# Fitting a minibinder to bacterial PduO

The binder covers a surface of the bacterial protein PduO made of loops and adjoining stretches of helix, where aromatic and other nonpolar side chains lie alongside arginines. The binder has 69 residues and meets this surface with two helices. All structures and binding effects here are computed, not measured.

Target sequence: MTEISADRAQKGIAAAAAKAREIGSAHSISIVDSGRNLLAFHRMDNALLASIEISQGKAYTARSLNMKTGDVTQYVQPGGPFYAMETSHRTPLVVFGGGLPVELGGKVVGAVGVAGGSIDQDVAVAEAAIAAITKG

Starting binder: SKAAEIKMLEGIRDYLAEIIRDREAELRRLRAGPGSREVERQIRRAERELRAARKHYRTAEELLRKMKS

Structure prediction before any mutation:
Amino acid sequence: MTEISADRAQKGIAAAAAKAREIGSAHSISIVDSGRNLLAFHRMDNALLASIEISQGKAYTARSLNMKTGDVTQYVQPGGPFYAMETSHRTPLVVFGGGLPVELGGKVVGAVGVAGGSIDQDVAVAEAAIAAITKG
Amino acid sequence: SKAAEIKMLEGIRDYLAEIIRDREAELRRLRAGPGSREVERQIRRAERELRAARKHYRTAEELLRKMKS
């Protein structure tokens, strides 16, 4: 498999929502393909309005940089080698946790972005999505 | 780990290369078209963004060279 299928993206959404219900939080969940095109989006009931766009920005960032968005934070702080990169141009970079790349066969093929809870809750929900997407 | 940091820096470099290409293409289009106050504002914005992207691109390249040597 070289791309995330629509069916796998929907399984990712379902697993993420189930994880969020289990931990008692509400999120927006975005899944993008290798070109950063939206494959699936789900806003849970009562998820913060701001979480919609933030979840998309996290997925965009994780795919663009091929890294977890939480790992970007240190590099864009004052004193870091990429200080202010996220504000230097028009791109929707989100530099706090909750965006994770999706790998299939050792290649990044897309990303999941989750927003609306604490960073730890966002990450746990994103991990559940990825596990379902990458499950054989 | 060193391998993970190299992969991260390559991701940043490749993303910045994309931004550079996009801004260069935008500038070519804007400079070739009819002028206006709005077009001139768009040109100045694109030039600032291109300079920032180029600076960060050079930083990523330098860090990669040091880590791979």

Each mutant is made from the running best, initially the starting binder, and compared with it. Edits always refer to binder residues.

## R23M+A60D

True or false: R23M+A60D boosts affinity for the target?

Prediction: False; affinity falls sharply. On helix 1, M23 trades a like-charge encounter with target R90 for packing on target H89. On helix 2, D60 puts a carboxylate where alanine meets target F82. Burying that charge is plausibly costly, though neither edit is tested alone.

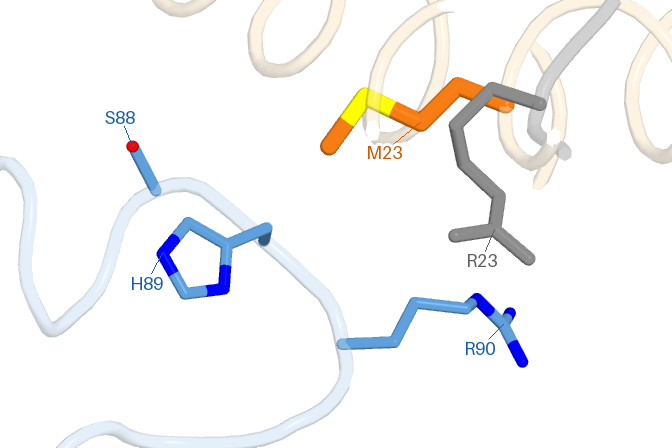
R23M near target S88, H89 and R90, with the old side chain gray, the new one orange and target residues blue. These views use one predicted model apiece and draw its polar contacts as dashes; the discussion ignores those that don't recur across predictions.

## I12Y+Y15F+E49N

Would ordering I12Y+Y15F+E49N give me a better binder?

Prediction: No, a far worse one, with no reliable bound structure. The edits enlarge a side chain facing target F82 and remove the groups that hydrogen-bond to target T91 and pair with target R90.

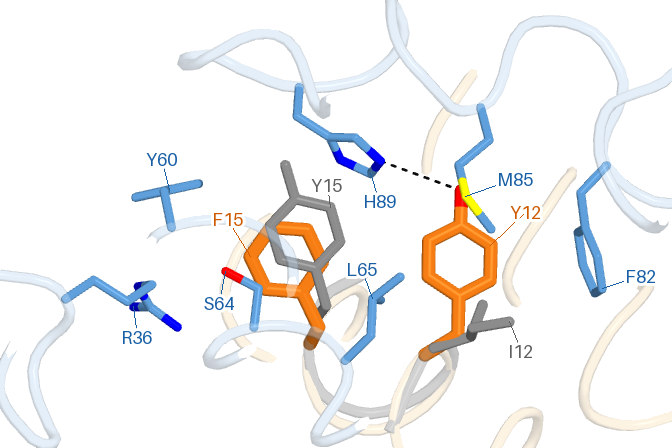
Y15F and I12Y near target S64, L65, F82 and H89.

## E49D

How should E49D rank against the running best?

Prediction: Below it. Binder E49 packs against target R90 and forms a salt bridge, whereas D49 only grazes target S88 and R90. Aspartate keeps the charge but is one carbon shorter, suggesting that reach matters.

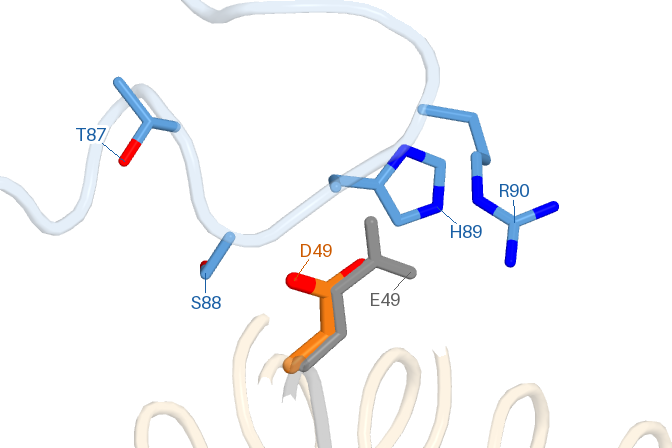
E49D beside target S88, H89 and R90.

## M8F+Y15M+H56I

How does M8F+Y15M+H56I alter the interaction?

Prediction: It is greatly diminished. The original residues touch target M67 and Y75 (from position 8), L65 and H89 (from 15), and F82 and M85 (from 56), among others. The mutant's placement is uncertain, so its contacts offer no explanation.

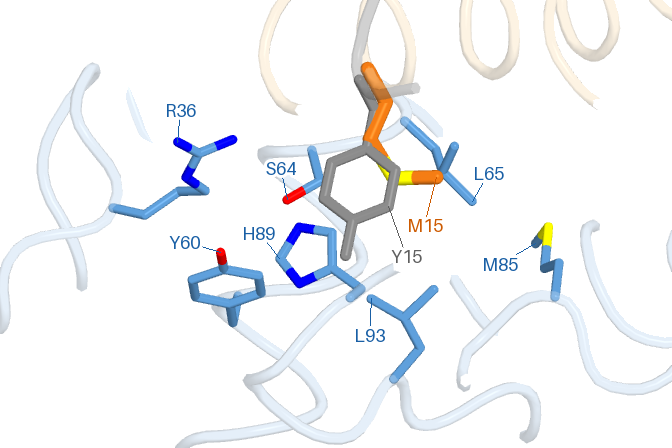
Y15M among target S64, L65, H89 and L93.

## L63M

True or false: L63M raises affinity?

Prediction: False; affinity stays about level. Both side chains rest on target P81 and F82, so this spot late in helix 2 seems to accept either hydrophobic shape. Leucine stays.

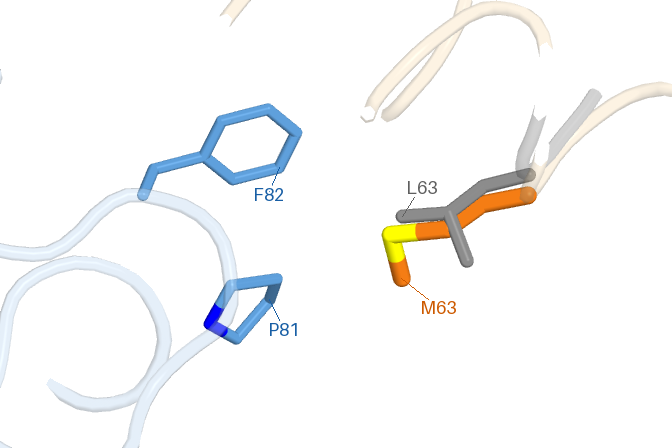
L63M against target P81 and F82.

## H56F

Would H56F give me a better binder than I have now?

Prediction: Yes, a better binder, and H56F is carried forward. Phenylalanine keeps histidine's packing on target F82 and M85 but gives up a hydrogen bond to the target Y83 backbone. A nonpolar ring probably suits these greasy neighbours better. Elsewhere, binder L9 and I12 gain contact with target Y75, while binder Y15 loses its hydrogen bond to target T91.

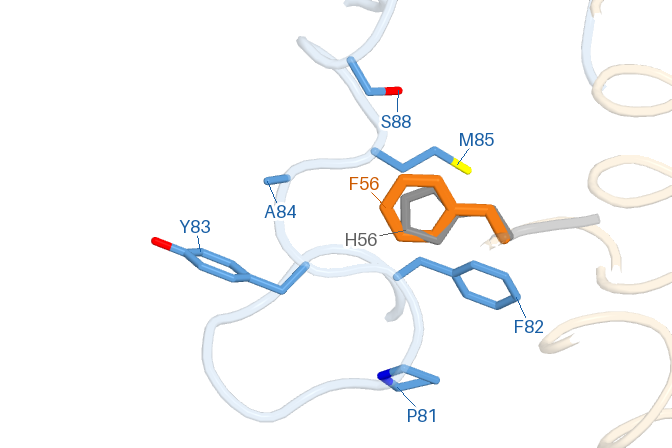
H56F beside target F82, Y83 and M85.

## G11Q+I12M+E49S

Where does G11Q+I12M+E49S rank in binding?

Prediction: Far below the running best, with no dependable placement. Serine cannot keep the salt bridge to target R90, and methionine may fit target Y75, F82 and M85 less well than isoleucine. Each edit's share is unknown.

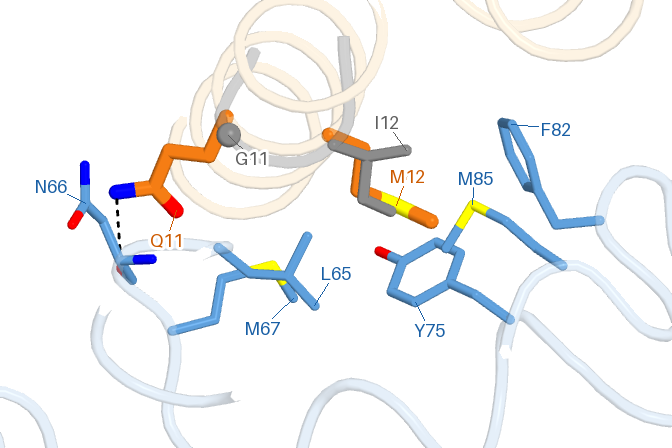
I12M and G11Q near target L65, M67, Y75 and F82.

## I12N+E49M+L63A

What does I12N+E49M+L63A do to the interaction?

Prediction: It weakens severely, and the bound arrangement is uncertain. Likely costs include a polar amide facing target Y75, F82 and M85, a lost charge pair with target R90, and less side chain to cover target P81 and F82.

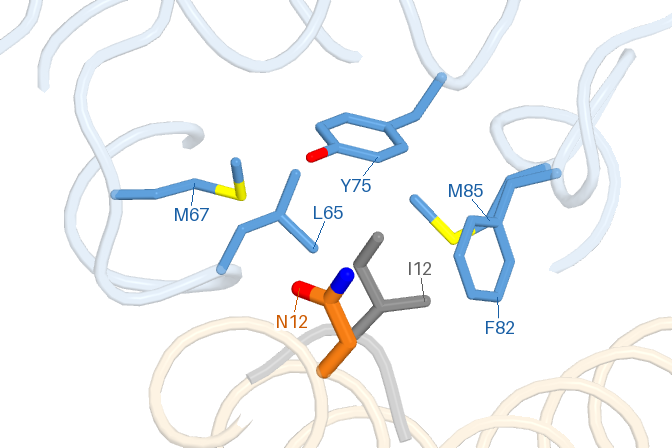
I12N facing target Y75, F82 and M85.

## M8A+G11N

True or false: M8A+G11N increases affinity?

Prediction: True, affinity goes up, and both helix 1 edits join the running best. Binder A8 still touches target M67 and Y75, though no longer D71. Where glycine only brushes the surface, N11 lies against target L65 and M67 and hydrogen-bonds to the L65 backbone. That added contact may explain the gain, but the edits arrive together.

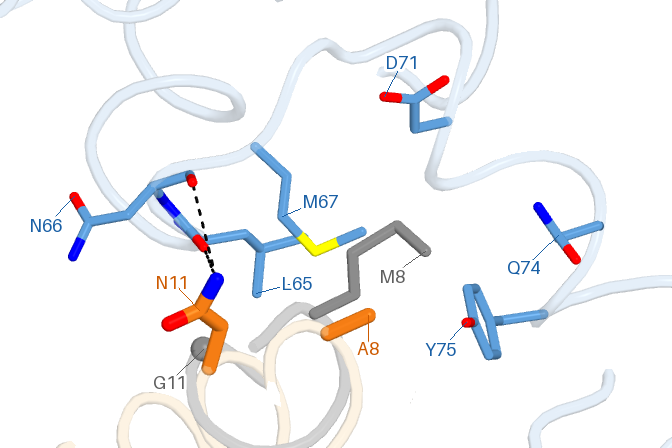
M8A and G11N near target L65, M67, D71 and Y75.

## I12L+E26W+E49Q

Would ordering I12L+E26W+E49Q improve my binder?

Prediction: No, it binds far worse. L12 keeps isoleucine's partners and adds target L65, but W26 finds no stable partner and Q49 retains only target H89. Both salt bridges to target R90 disappear, a likely source of the loss.

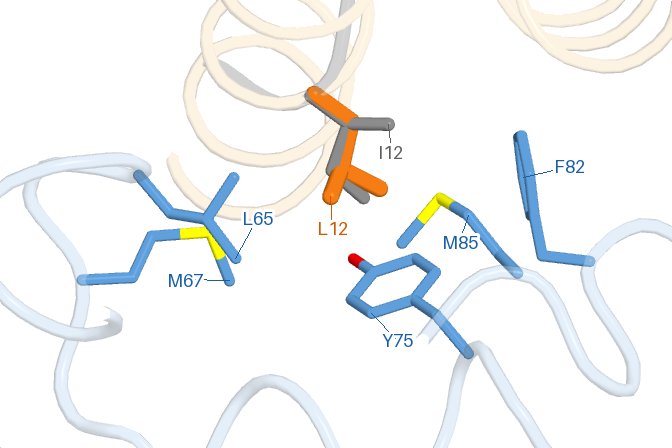
I12L among target L65, Y75, F82 and M85.

## L9F+Y15S+R23Q

How should L9F+Y15S+R23Q rank against the running best?

Prediction: Far below it. F9 keeps leucine's contacts with target Y75 and F82. S15 hydrogen-bonds to the target backbone at S64 and L65, and Q23 does so at S88. These new bonds apparently cannot replace tyrosine's packing on target L93 and its hydrogen bond to target H89, although other contacts shift too.

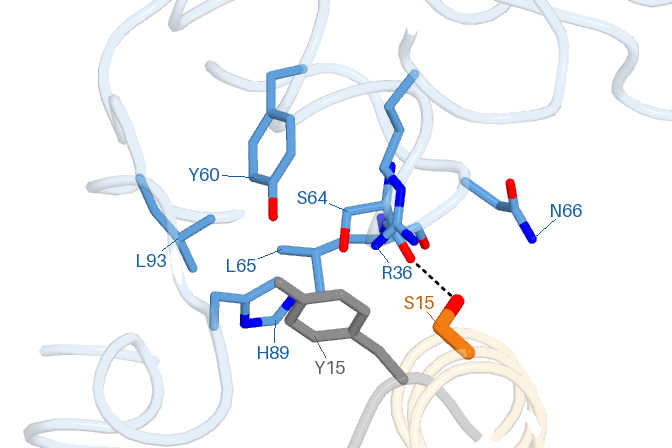
Y15S near target S64, L65, H89 and L93.

## I12V

How does I12V alter the interaction?

Prediction: The interaction is diminished. Valine still meets target F82 and M85 but no longer reaches target Y75. Isoleucine's extra carbon appears to help fill this hydrophobic patch.

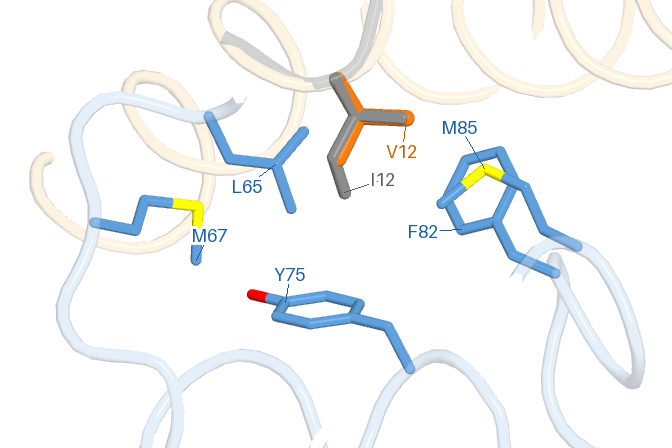
I12V beside target Y75, F82 and M85.

## I12R+E18Q

True or false: I12R+E18Q strengthens binding?

Prediction: False; affinity drops steeply, and no trustworthy complex emerges. R12 would push a long, charged side chain toward target Y75, F82 and M85, while neutral Q18 cannot keep the salt bridge to target R36. Either could hurt.

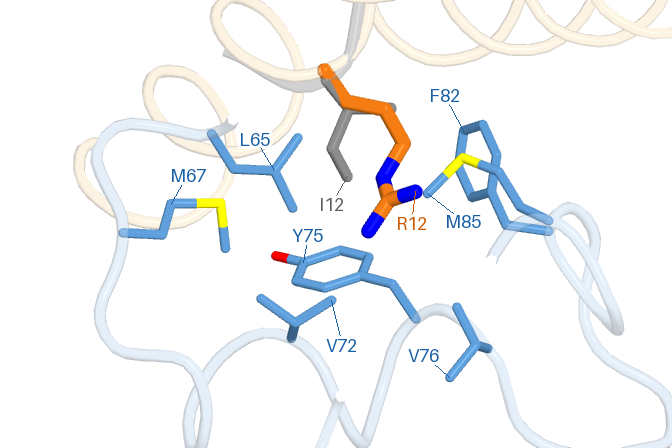
I12R, laid onto the earlier design's pose, near target Y75, F82 and M85.

## E49T

Would E49T give me a better binder?

Prediction: No, a worse binder. Threonine touches target H89 but loses both the packing and the salt bridge with target R90, and binder R23 stops packing there too. As with aspartate, the side chain seems too short.

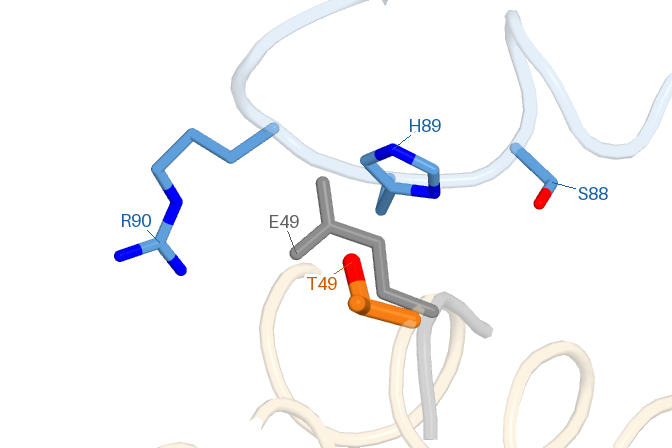
E49T near target S88, H89 and R90.

## L16K+E18W+A52M

Where does L16K+E18W+A52M rank in binding?

Prediction: Far below the running best. K16 brings a charge to leucine's place against target M85, and W18 replaces the salt bridge to target R36 with packing alone. These changes probably outweigh the closer contact M52 makes with target S88.

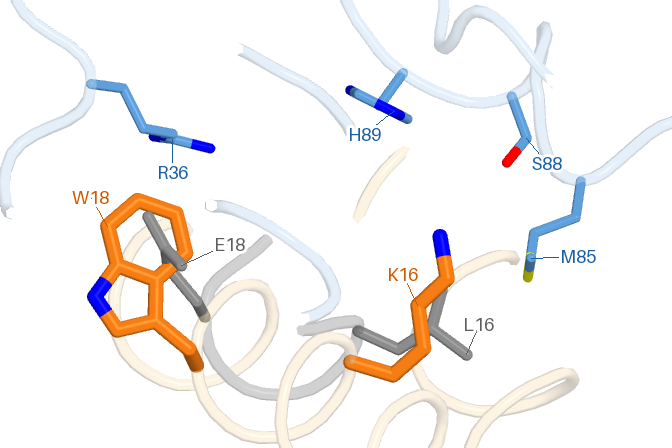
L16K and E18W with target R36, M85, S88 and H89.

## N11L

What does N11L do to the interaction?

Prediction: It weakens. Leucine rests on target N66 and M67 but loses asparagine's packing and backbone hydrogen bond at target L65. Binder A8 also parts from target M67. This suggests that a short amide suits the exposed backbone here.

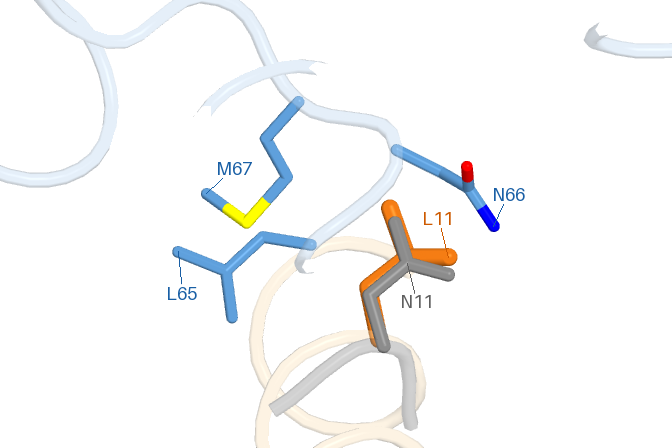
N11L beside target L65, N66 and M67.

## E26M+E49V+F56G

True or false: E26M+E49V+F56G boosts affinity?

Prediction: False; affinity goes far down. M26 has no lasting contact and V49 meets only target S88, leaving target R90 without either salt bridge. G56 scarcely reaches target F82 and loses target M85. Weakening both regions at once probably explains the size of the drop.

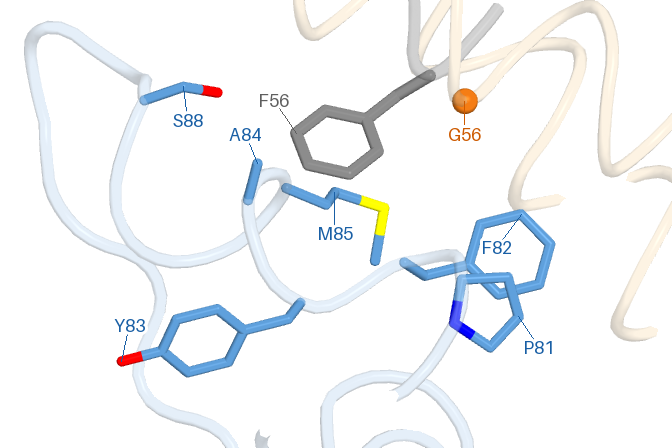
F56G near target P81, F82 and M85.

## L16N+E49W+A53G

Would ordering L16N+E49W+A53G give me a better binder?

Prediction: Yes, a better binder, and all three edits are kept. N16 exchanges packing on target M85 for a hydrogen bond to target H89. W49 gives up the salt bridge yet still covers target H89 and R90, and a broad aromatic ring can pair well with histidine and arginine. G53 lightly touches target H89, where alanine has no steady contact, and may make room for tryptophan. No mutant separates these contributions.

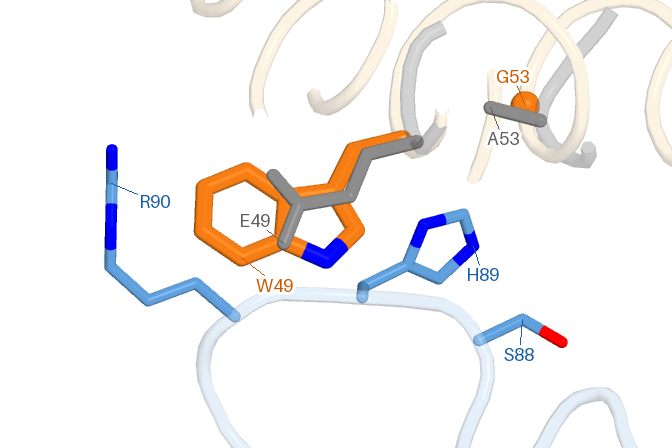
E49W and A53G beside target S88, H89 and R90.

## The overall best

The best design carries M8A+G11N+L16N+E49W+A53G+H56F. It is predicted to bind far better than the start, with a confidently modelled interface.

Final sequence: SKAAEIKALENIRDYNAEIIRDREAELRRLRAGPGSREVERQIRRAERWLRAGRKFYRTAEELLRKMKS

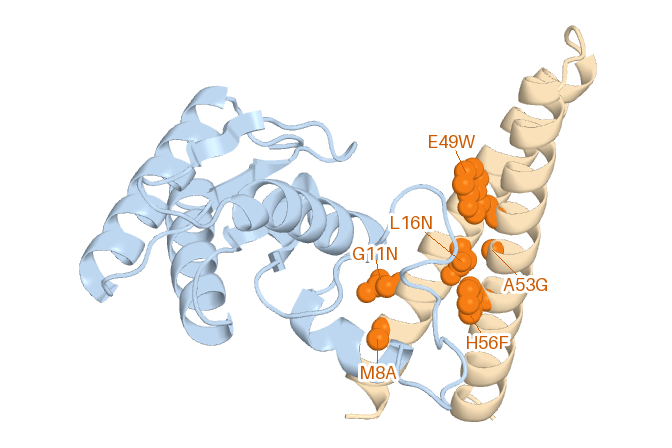
The whole final complex, with the target pale blue, the binder pale orange and side chains that differ from the start as orange spheres.

## What this target wants from a binder

The predictions favor nonpolar cover for target Y75, P81, F82 and M85. Isoleucine at binder position 12 and phenylalanine at 56 have the clearest support, each from a single-edit comparison. Binder L9, T59, A60 and L63 complete the cover, with methionine serving about equally at 63.

Around target L65, they favor a backbone-bonding asparagine at binder position 11, accompanied by alanine at 8, and tyrosine at 15. Every replacement of that tyrosine fares poorly, though always alongside other edits.

At target H89 and R90, binder position 49 appears to need reach and suitable chemistry: glutamate serves, and tryptophan ranks higher when combined with N16 and G53. Binder E18 and E26 keep salt bridges to target R36 and R90, respectively, though neither is tested alone.

The predictions argue against shortening binder position 12 or 49 and, less directly, against placing charges on the hydrophobic patch, stripping the ring from 15 or 56, or removing both acidic partners of target R90.